Designing a minibinder against a Chloroflexota SH3 domain-containing protein

The target was an SH3 domain-containing protein from Chloroflexota, or possibly one domain of it.

Target sequence: MTSNNEKPNADDLINVNNTVILTNLPEGQKVKLRDGSVAEVTANPRDGGWIFIKFIESPDDPSLVGTEDMAFAADVVGLVD

Starting minibinder sequence: SLSAREIFIIMMKIYIENIGDEEKAYEKMKEELGLSEKELKRLYEKFKKMVAFKLSKYGEGEPTKEVLRDILTFYEERYKELNNQ

Predicted structure:
Amino acid sequence: MTSNNEKPNADDLINVNNTVILTNLPEGQKVKLRDGSVAEVTANPRDGGWIFIKFIESPDDPSLVGTEDMAFAADVVGLVD
Amino acid sequence: SLSAREIFIIMMKIYIENIGDEEKAYEKMKEELGLSEKELKRLYEKFKKMVAFKLSKYGEGEPTKEVLRDILTFYEERYKELNNQ
């Protein structure tokens, strides 16, 4: 169980224009959103357009922290950690 | 309480049942989801964008019940796979 496995390769998660590719993001991956929020992927339908997230940081609206949401691909601007 | 995945599934079912009447669909979502008005409005706007994104992949200008049911089935299957423990 210690040789766990399926860390996604950065090349699988970012295209040649440094755009995040949603399709292969694993659950638990942290992402940066366009509004400055940081969120964690809670589910990925793998359609390349949407992910389900939980907010970890949200400077413009701290009440979102700990809540879940849906994020559109255009709103995801980077990977965190 | 309900996860965002569960909220999305409920919204999709209600939307399909009330195709063509978004005001009626929204009122049903308000009754069934138990969310604050602020959170419901925010999630509903994202739900509509997600539906529009999926519809663009079907090449259709307007939603039909069958296309929306295919979308719902896709997400329900993904939800079952994620919860399969």

Every structure and every effect on binding described here came from a computational prediction, and none was measured.

The first round substituted binder Arg42 to Phe and Phe47 to Tyr, both in helix 3, which worsened predicted binding. Arg42 had formed a salt bridge with target Asp69, while Phe47 had only grazed target Met70. The variant could not be placed reliably on the target, so its contacts were unknown. Phenylalanine cannot pair with a carboxylate as arginine does, but either substitution could have been responsible. The starting design remained the running best.

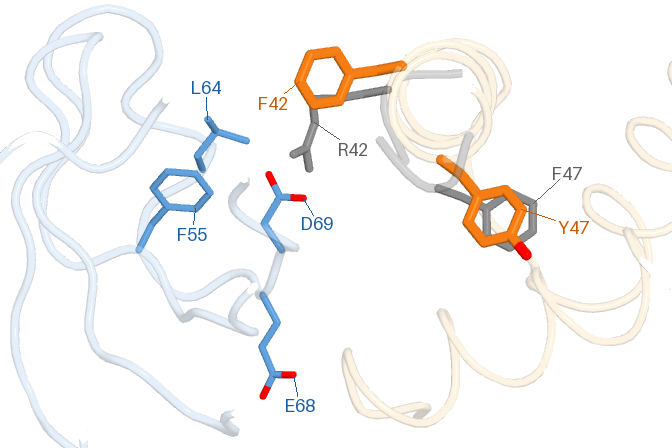
Arg42 to Phe and Phe47 to Tyr, overlaid on the earlier pose, with old side chains in gray, new ones in orange, and target Phe55, Leu64, Glu68 and Asp69 in blue. These views use one predicted model apiece and draw its polar contacts as dashes; the description keeps to bonds found in a majority of the models.

In round two, binder helix 1 received Ala4 to Ser and Arg5 to Lys, and the predicted outcome was no real change. Ser4 kept alanine's backbone hydrogen bond to target Glu68 and added hydrogen bonds to Glu68 and the backbone of target Asp69. Lys5 lay against target Ala43 and Phe52, as arginine had. New hydrogen bonds often just replace bonds to water, which may be why these earned nothing. Neither substitution was kept.

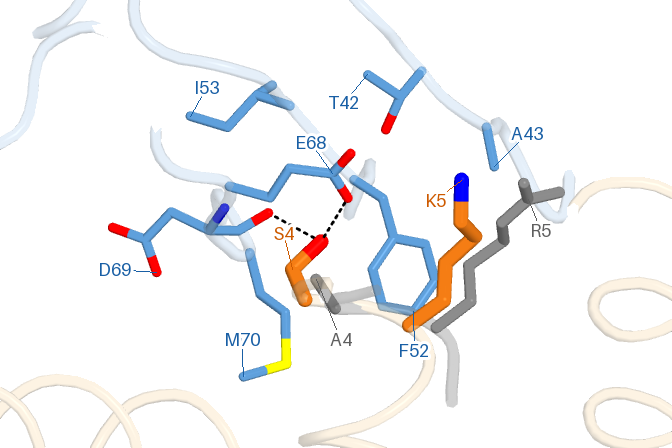
Ala4 to Ser and Arg5 to Lys, with target Ala43, Phe52, Glu68 and Asp69.

For round three's Lys49 to Arg and Lys57 to Ala, in binder helix 3, the computed change in binding was negligible. Lys49 had no stable partner, whereas Arg49 reached target Phe72 and formed a salt bridge with target Asp75. Meanwhile, Ala57 gave up a hydrogen bond to the backbone of target Asp47, and binder Lys46 lost its packing against target Met70. Gains and losses may have cancelled, and the pair was dropped.

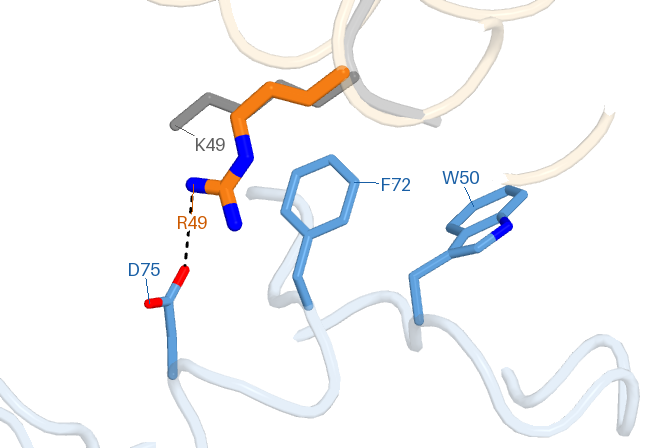
Lys49 to Arg, with target Trp50, Phe72 and Asp75.

Round four tried Ile71 to Met in binder helix 4, which left predicted binding about the same. Neither side chain made lasting contact with the target. Elsewhere, binder Met50 drew away from target Met70 and binder Phe53 from target Trp50, apparently at little cost. The running best kept Ile71.

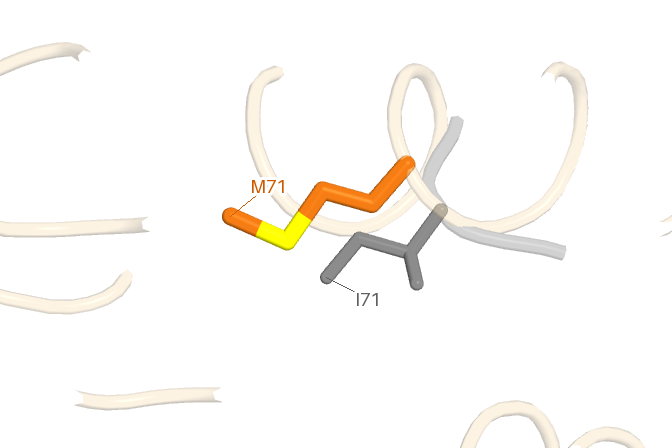
Ile71 to Met, with no target residue near enough to be drawn.

The substitution in round five was Met50 to Glu in binder helix 3, and the outcome was a predicted decline. Methionine had rested against target Trp50 and Met70, and the variant had no dependable pose. A likely reason is that this greasy patch offered a charged glutamate nothing in return for shedding its water. Met50 stayed.

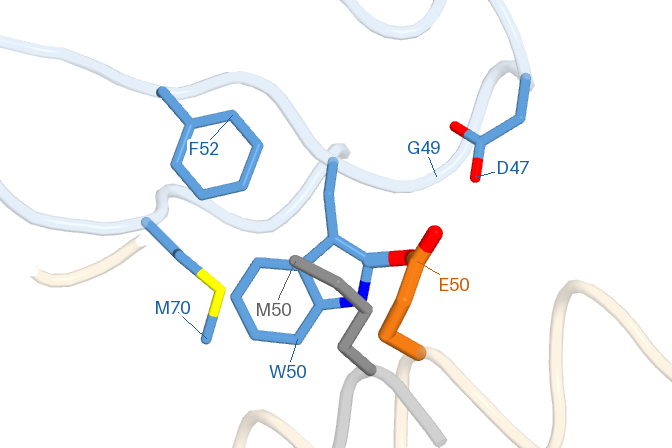
Met50 to Glu, with target Asp47, Trp50, Phe52 and Met70.

For round six, which combined Ala4 to Ser in binder helix 1 with Arg42 to Thr in helix 3, the computed change in binding was a decrease. Ala4 had sat against target Glu68 and Asp69, and Arg42 had paired with that same aspartate, but the variant's placement was too uncertain to read. Since Ser4 had been tolerated in round two, suspicion fell on threonine, whose branched side chain suits helices poorly, though it was not tested alone. Both were discarded.

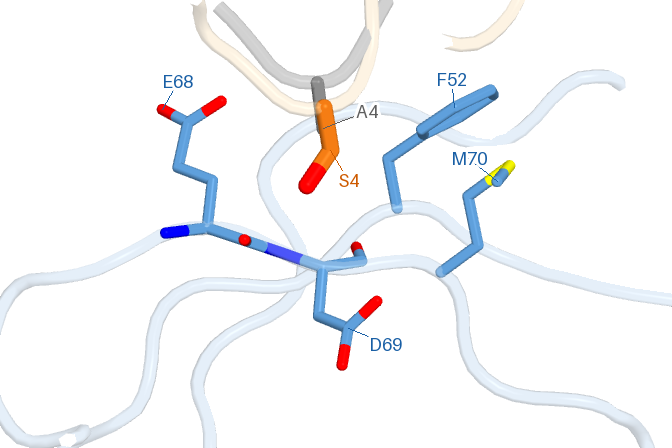
Ala4 to Ser, with target Phe52, Glu68, Asp69 and Met70.

Round seven brought Leu43 to Met in binder helix 3, which made little difference to modelled binding. The side chain's contact moved from target Asp69 to Met70, and binder Arg5 gained a salt bridge with target Glu68. Flexible methionine seemed to fit without offering an advantage, and it was not adopted.

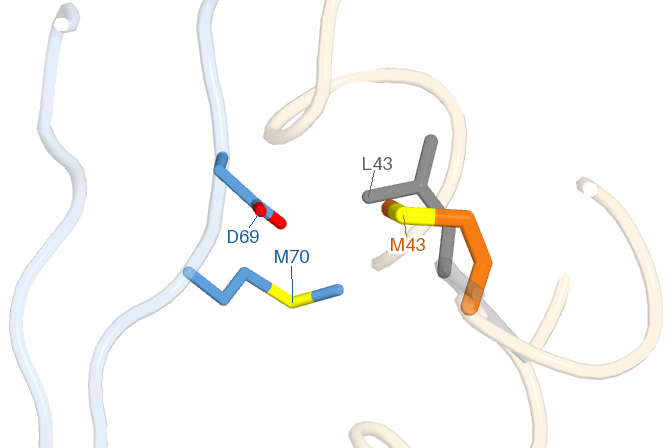
Leu43 to Met, with target Asp69 and Met70.

In round eight the substitution was Phe8 to Ala in binder helix 1, and predicted binding held steady. The ring had touched target Phe52 and Met70, while alanine reached only Phe52. Binder Met50 also lost touch with target Met70. The ring was evidently contributing less than its size suggested, although the running best retained it.

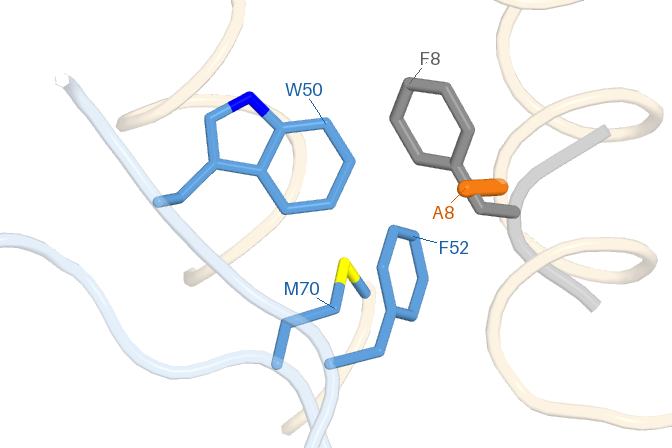
Phe8 to Ala, with target Trp50, Phe52 and Met70.

The expected change in binding for round nine's Phe8 to Leu, at the same binder position, was essentially none. Leucine leaned on target Trp50 instead of Phe52 and Met70, and binder Tyr75 gained a hydrogen bond to that tryptophan. Binder Met50 and Phe53 lost their respective contacts with target Met70 and Trp50. The patch appeared to accept several similar arrangements, and leucine was not carried forward.

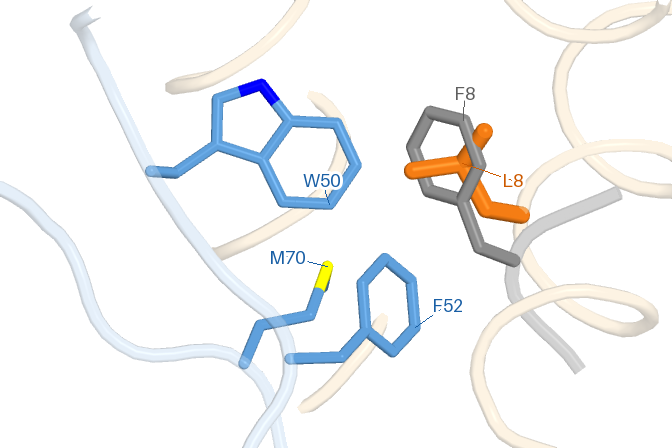
Phe8 to Leu, with target Trp50, Phe52 and Met70.

Round ten tested Arg42 to Asn in binder helix 3, which left predicted binding roughly where it was. The salt bridge with target Asp69 dwindled to a glancing contact, and binder Arg5 came off target Ala43. Losing that bridge was therefore unlikely to be the whole explanation for rounds one and six, where the particular replacement or its companion substitution probably mattered. Arg42 stayed.

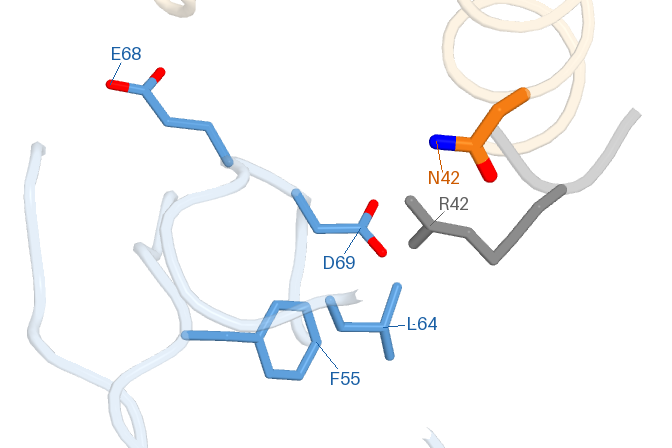
Arg42 to Asn, with target Phe55, Leu64, Glu68 and Asp69.

In round eleven, binder helix 3 received Lys38 to Gln, and the outcome was no appreciable change in computed binding. Lysine's salt bridge with target Asp61 disappeared, glutamine found no regular partner, and binder Lys46 lost its packing against target Asp69. Salt bridges open to water are often worth little, as this one seemed to be. The substitution was not kept.

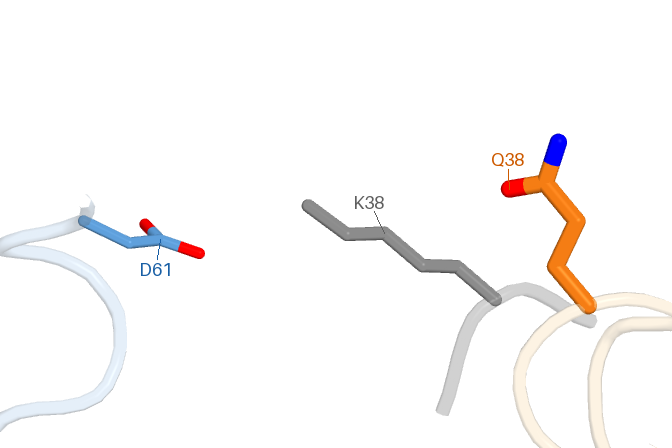
Lys38 to Gln, with target Asp61.

For round twelve's Phe53 to Leu, in binder helix 3, the predicted change in binding was negligible. The ring had lain over target Gly49 and Trp50, whereas the shorter leucine made no persistent contact. The contacts did not explain why this cost so little. The starting design was still the running best.

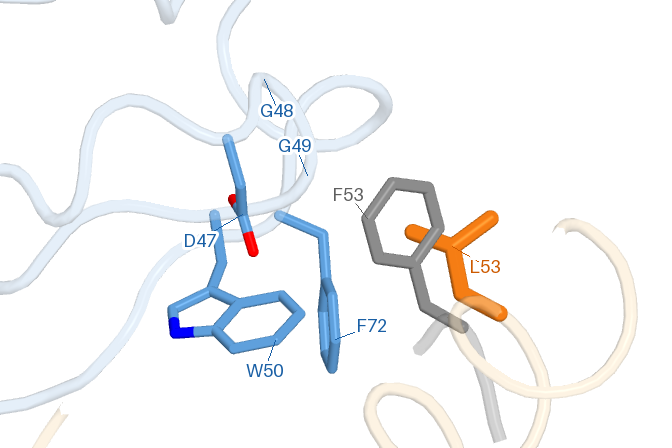
Phe53 to Leu, with target Asp47, Gly49, Trp50 and Phe72.

Round thirteen paired Arg5 to Tyr in binder helix 1 with Met50 to Leu in helix 3, which greatly improved predicted binding. Tyr5 kept arginine's contacts with target Ala43 and Phe52 and added target Pro45. Leu50 stayed against target Trp50 but let go of target Met70. Elsewhere, binder Arg42 settled against target Leu64, binder Lys46 lost its packing against target Asp69, and binder Lys57 lost its hydrogen bond to the backbone of target Asp47.

Aromatic rings stack well on proline, so tyrosine plausibly suited this nonpolar patch better than a charged side chain did. Leucine favors helices and has less flexibility to lose on binding than methionine. Neither was tried alone, so the credit belonged to the pair, and both entered the new running best.

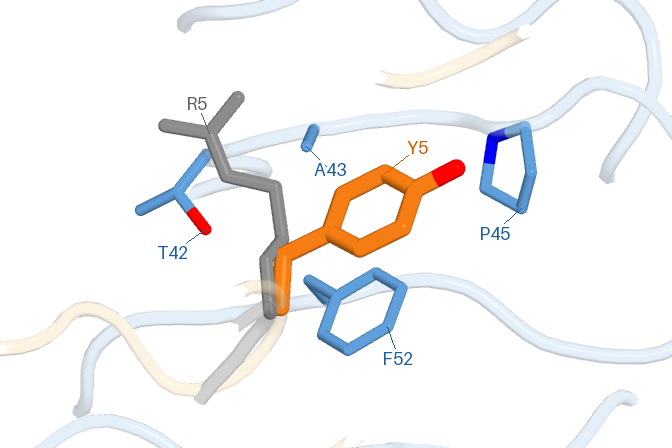
Arg5 to Tyr, with target Thr42, Ala43, Pro45 and Phe52.

In round fourteen, helix 1 of that binder received Tyr5 to Glu and Phe8 to Ser, and the outcome was a steep predicted decline. The two rings had together covered target Ala43, Pro45, Phe52 and Met70, and without them no trustworthy pose emerged. Position 8 had earlier tolerated smaller nonpolar residues, but making both positions polar probably left this hydrophobic surface without a suitable partner. Both rings were retained.

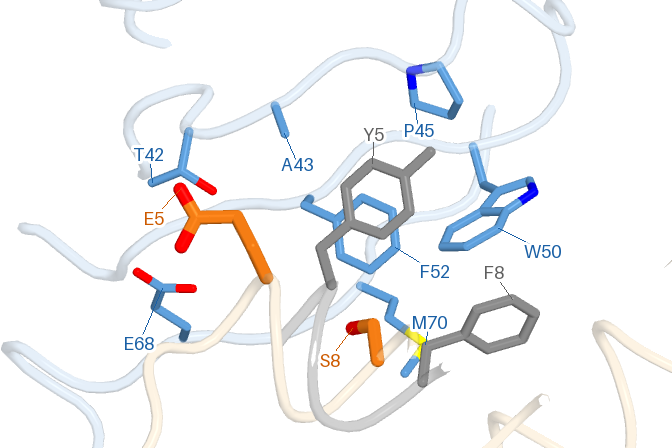
Tyr5 to Glu and Phe8 to Ser, overlaid on the earlier pose, with target Ala43, Pro45, Phe52 and Met70.

The computed change in binding for round fifteen's Ala4 to Phe, in binder helix 1, was a large decrease. Phe4 kept the backbone hydrogen bond to target Glu68 and still lay against Glu68 and Asp69. Binder Lys46 regained its packing against target Asp69, while binder Arg42 left target Leu64. These modest shifts did not account for so large a drop, though a bulky ring may sit badly against two acidic residues where alanine and serine had fitted. Ala4 stayed.

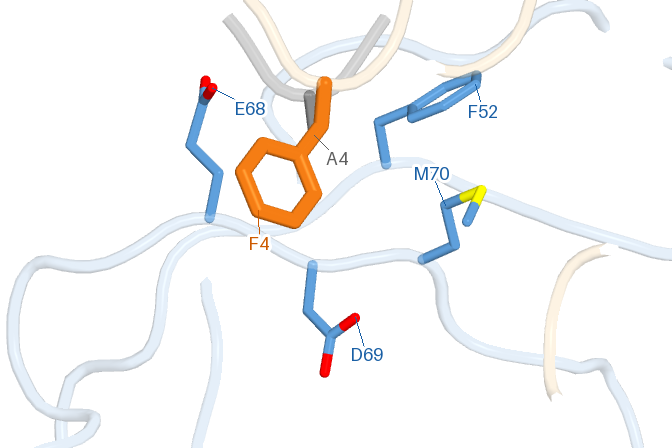
Ala4 to Phe, with target Phe52, Glu68, Asp69 and Met70.

Round sixteen tried Lys38 to Leu in binder helix 3, which improved predicted binding. In the running best, lysine had made a salt bridge with target Asp61 and a hydrogen bond to target Ser63. Leucine had no consistent target contact, so the contacts did not explain the gain. Removing the charge with glutamine had done nothing in the starting design, so leucine may have helped by steadying the binder's own helix. Leu38 joined Tyr5 and Leu50 in the running best.

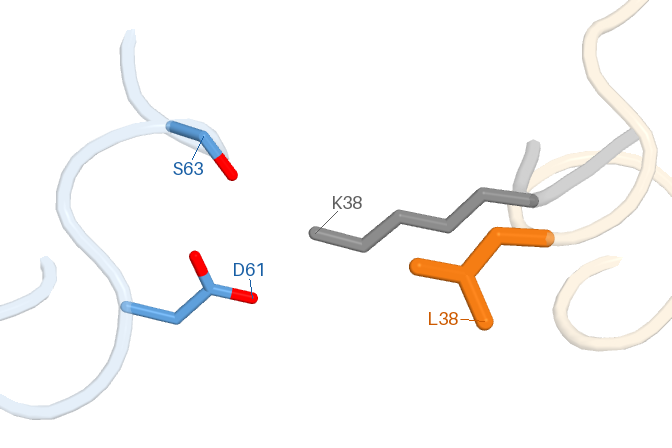
Lys38 to Leu, with target Asp61 and Ser63.

The substitutions in round seventeen were Tyr5 to Phe in binder helix 1 and Leu43 to Phe in helix 3, and the outcome was a sharp fall in modelled binding. Phe5 held on to target Ala43 and Phe52 but lost Pro45, while Phe43 touched target Met70 as well as Asp69. Binder Arg42 lost its salt bridge with target Asp69, binder Lys49 and Phe53 came away from target Trp50, and binder Lys54 gained a salt bridge with target Asp47. This round alone could not separate the missing hydroxyl from the added bulk, and neither substitution was kept.

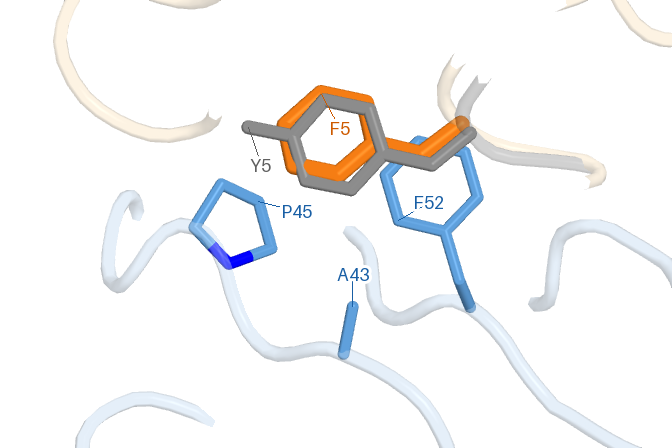
Tyr5 to Phe, with target Ala43, Pro45 and Phe52.

For round eighteen, binder Leu43 to Phe on its own, the predicted change in binding was a large decrease. Phe43 again added target Met70 to leucine's contact with target Asp69. Binder Ala4 reached target Phe52 and binder Lys54 paired with target Asp47, but binder Phe53 lifted off target Gly49 and Trp50. Since methionine had been tolerated here, the rigid ring may have wedged helix 3 out of position. This substitution was enough to produce a drop like that of round seventeen, leaving the value of the Tyr5 hydroxyl unresolved. Leu43 stayed.

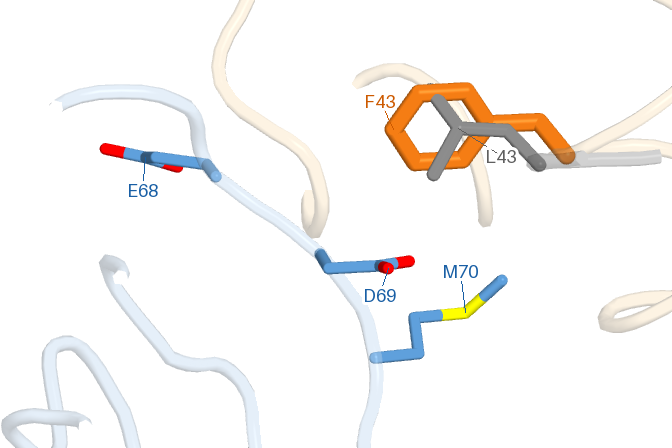
Leu43 to Phe, with target Glu68, Asp69 and Met70.

The best design overall came from round sixteen and carried Arg5 to Tyr, Lys38 to Leu and Met50 to Leu. It was predicted to bind far better than the starting design, and its interface was modelled with confidence.

Final sequence: SLSAYEIFIIMMKIYIENIGDEEKAYEKMKEELGLSELELKRLYEKFKKLVAFKLSKYGEGEPTKEVLRDILTFYEERYKELNNQ

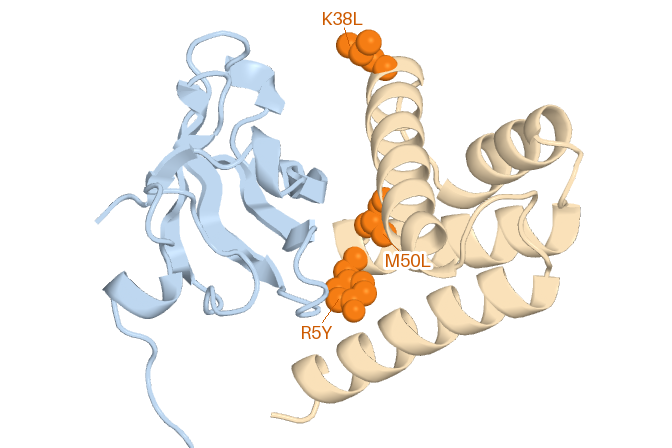
The whole final complex, with the target in pale blue, the binder in pale orange, and binder Tyr5, Leu38 and Leu50 as orange spheres.

The predictions favored a binder that covered the target's Ala43, Pro45, Trp50, Phe52 and Met70 with largely nonpolar side chains. The strongest combination was tyrosine at binder position 5 with leucine at 50. Binder Phe8 and Phe53 extended that cover, although smaller nonpolar residues served about as well in the starting design. Leucine was also favored at position 38, without any stable target contact.

Polar contacts bordered this patch. Binder Ala4 hydrogen bonded through its backbone to target Glu68, and binder Arg42 and Lys46 paired with target Asp69. Binder Tyr75 hydrogen bonded to target Asp47, and binder Arg78 to the backbone of target Pro45. Positions 46, 75 and 78 were never varied, so their requirements remained untested, and variants that added polar contacts elsewhere brought no predicted gain.

The predictions preferred a small residue at binder position 4 and leucine or methionine at 43, and strongly disfavored phenylalanine at either. They also argued against glutamate at position 50 and against making positions 5 and 8 polar together.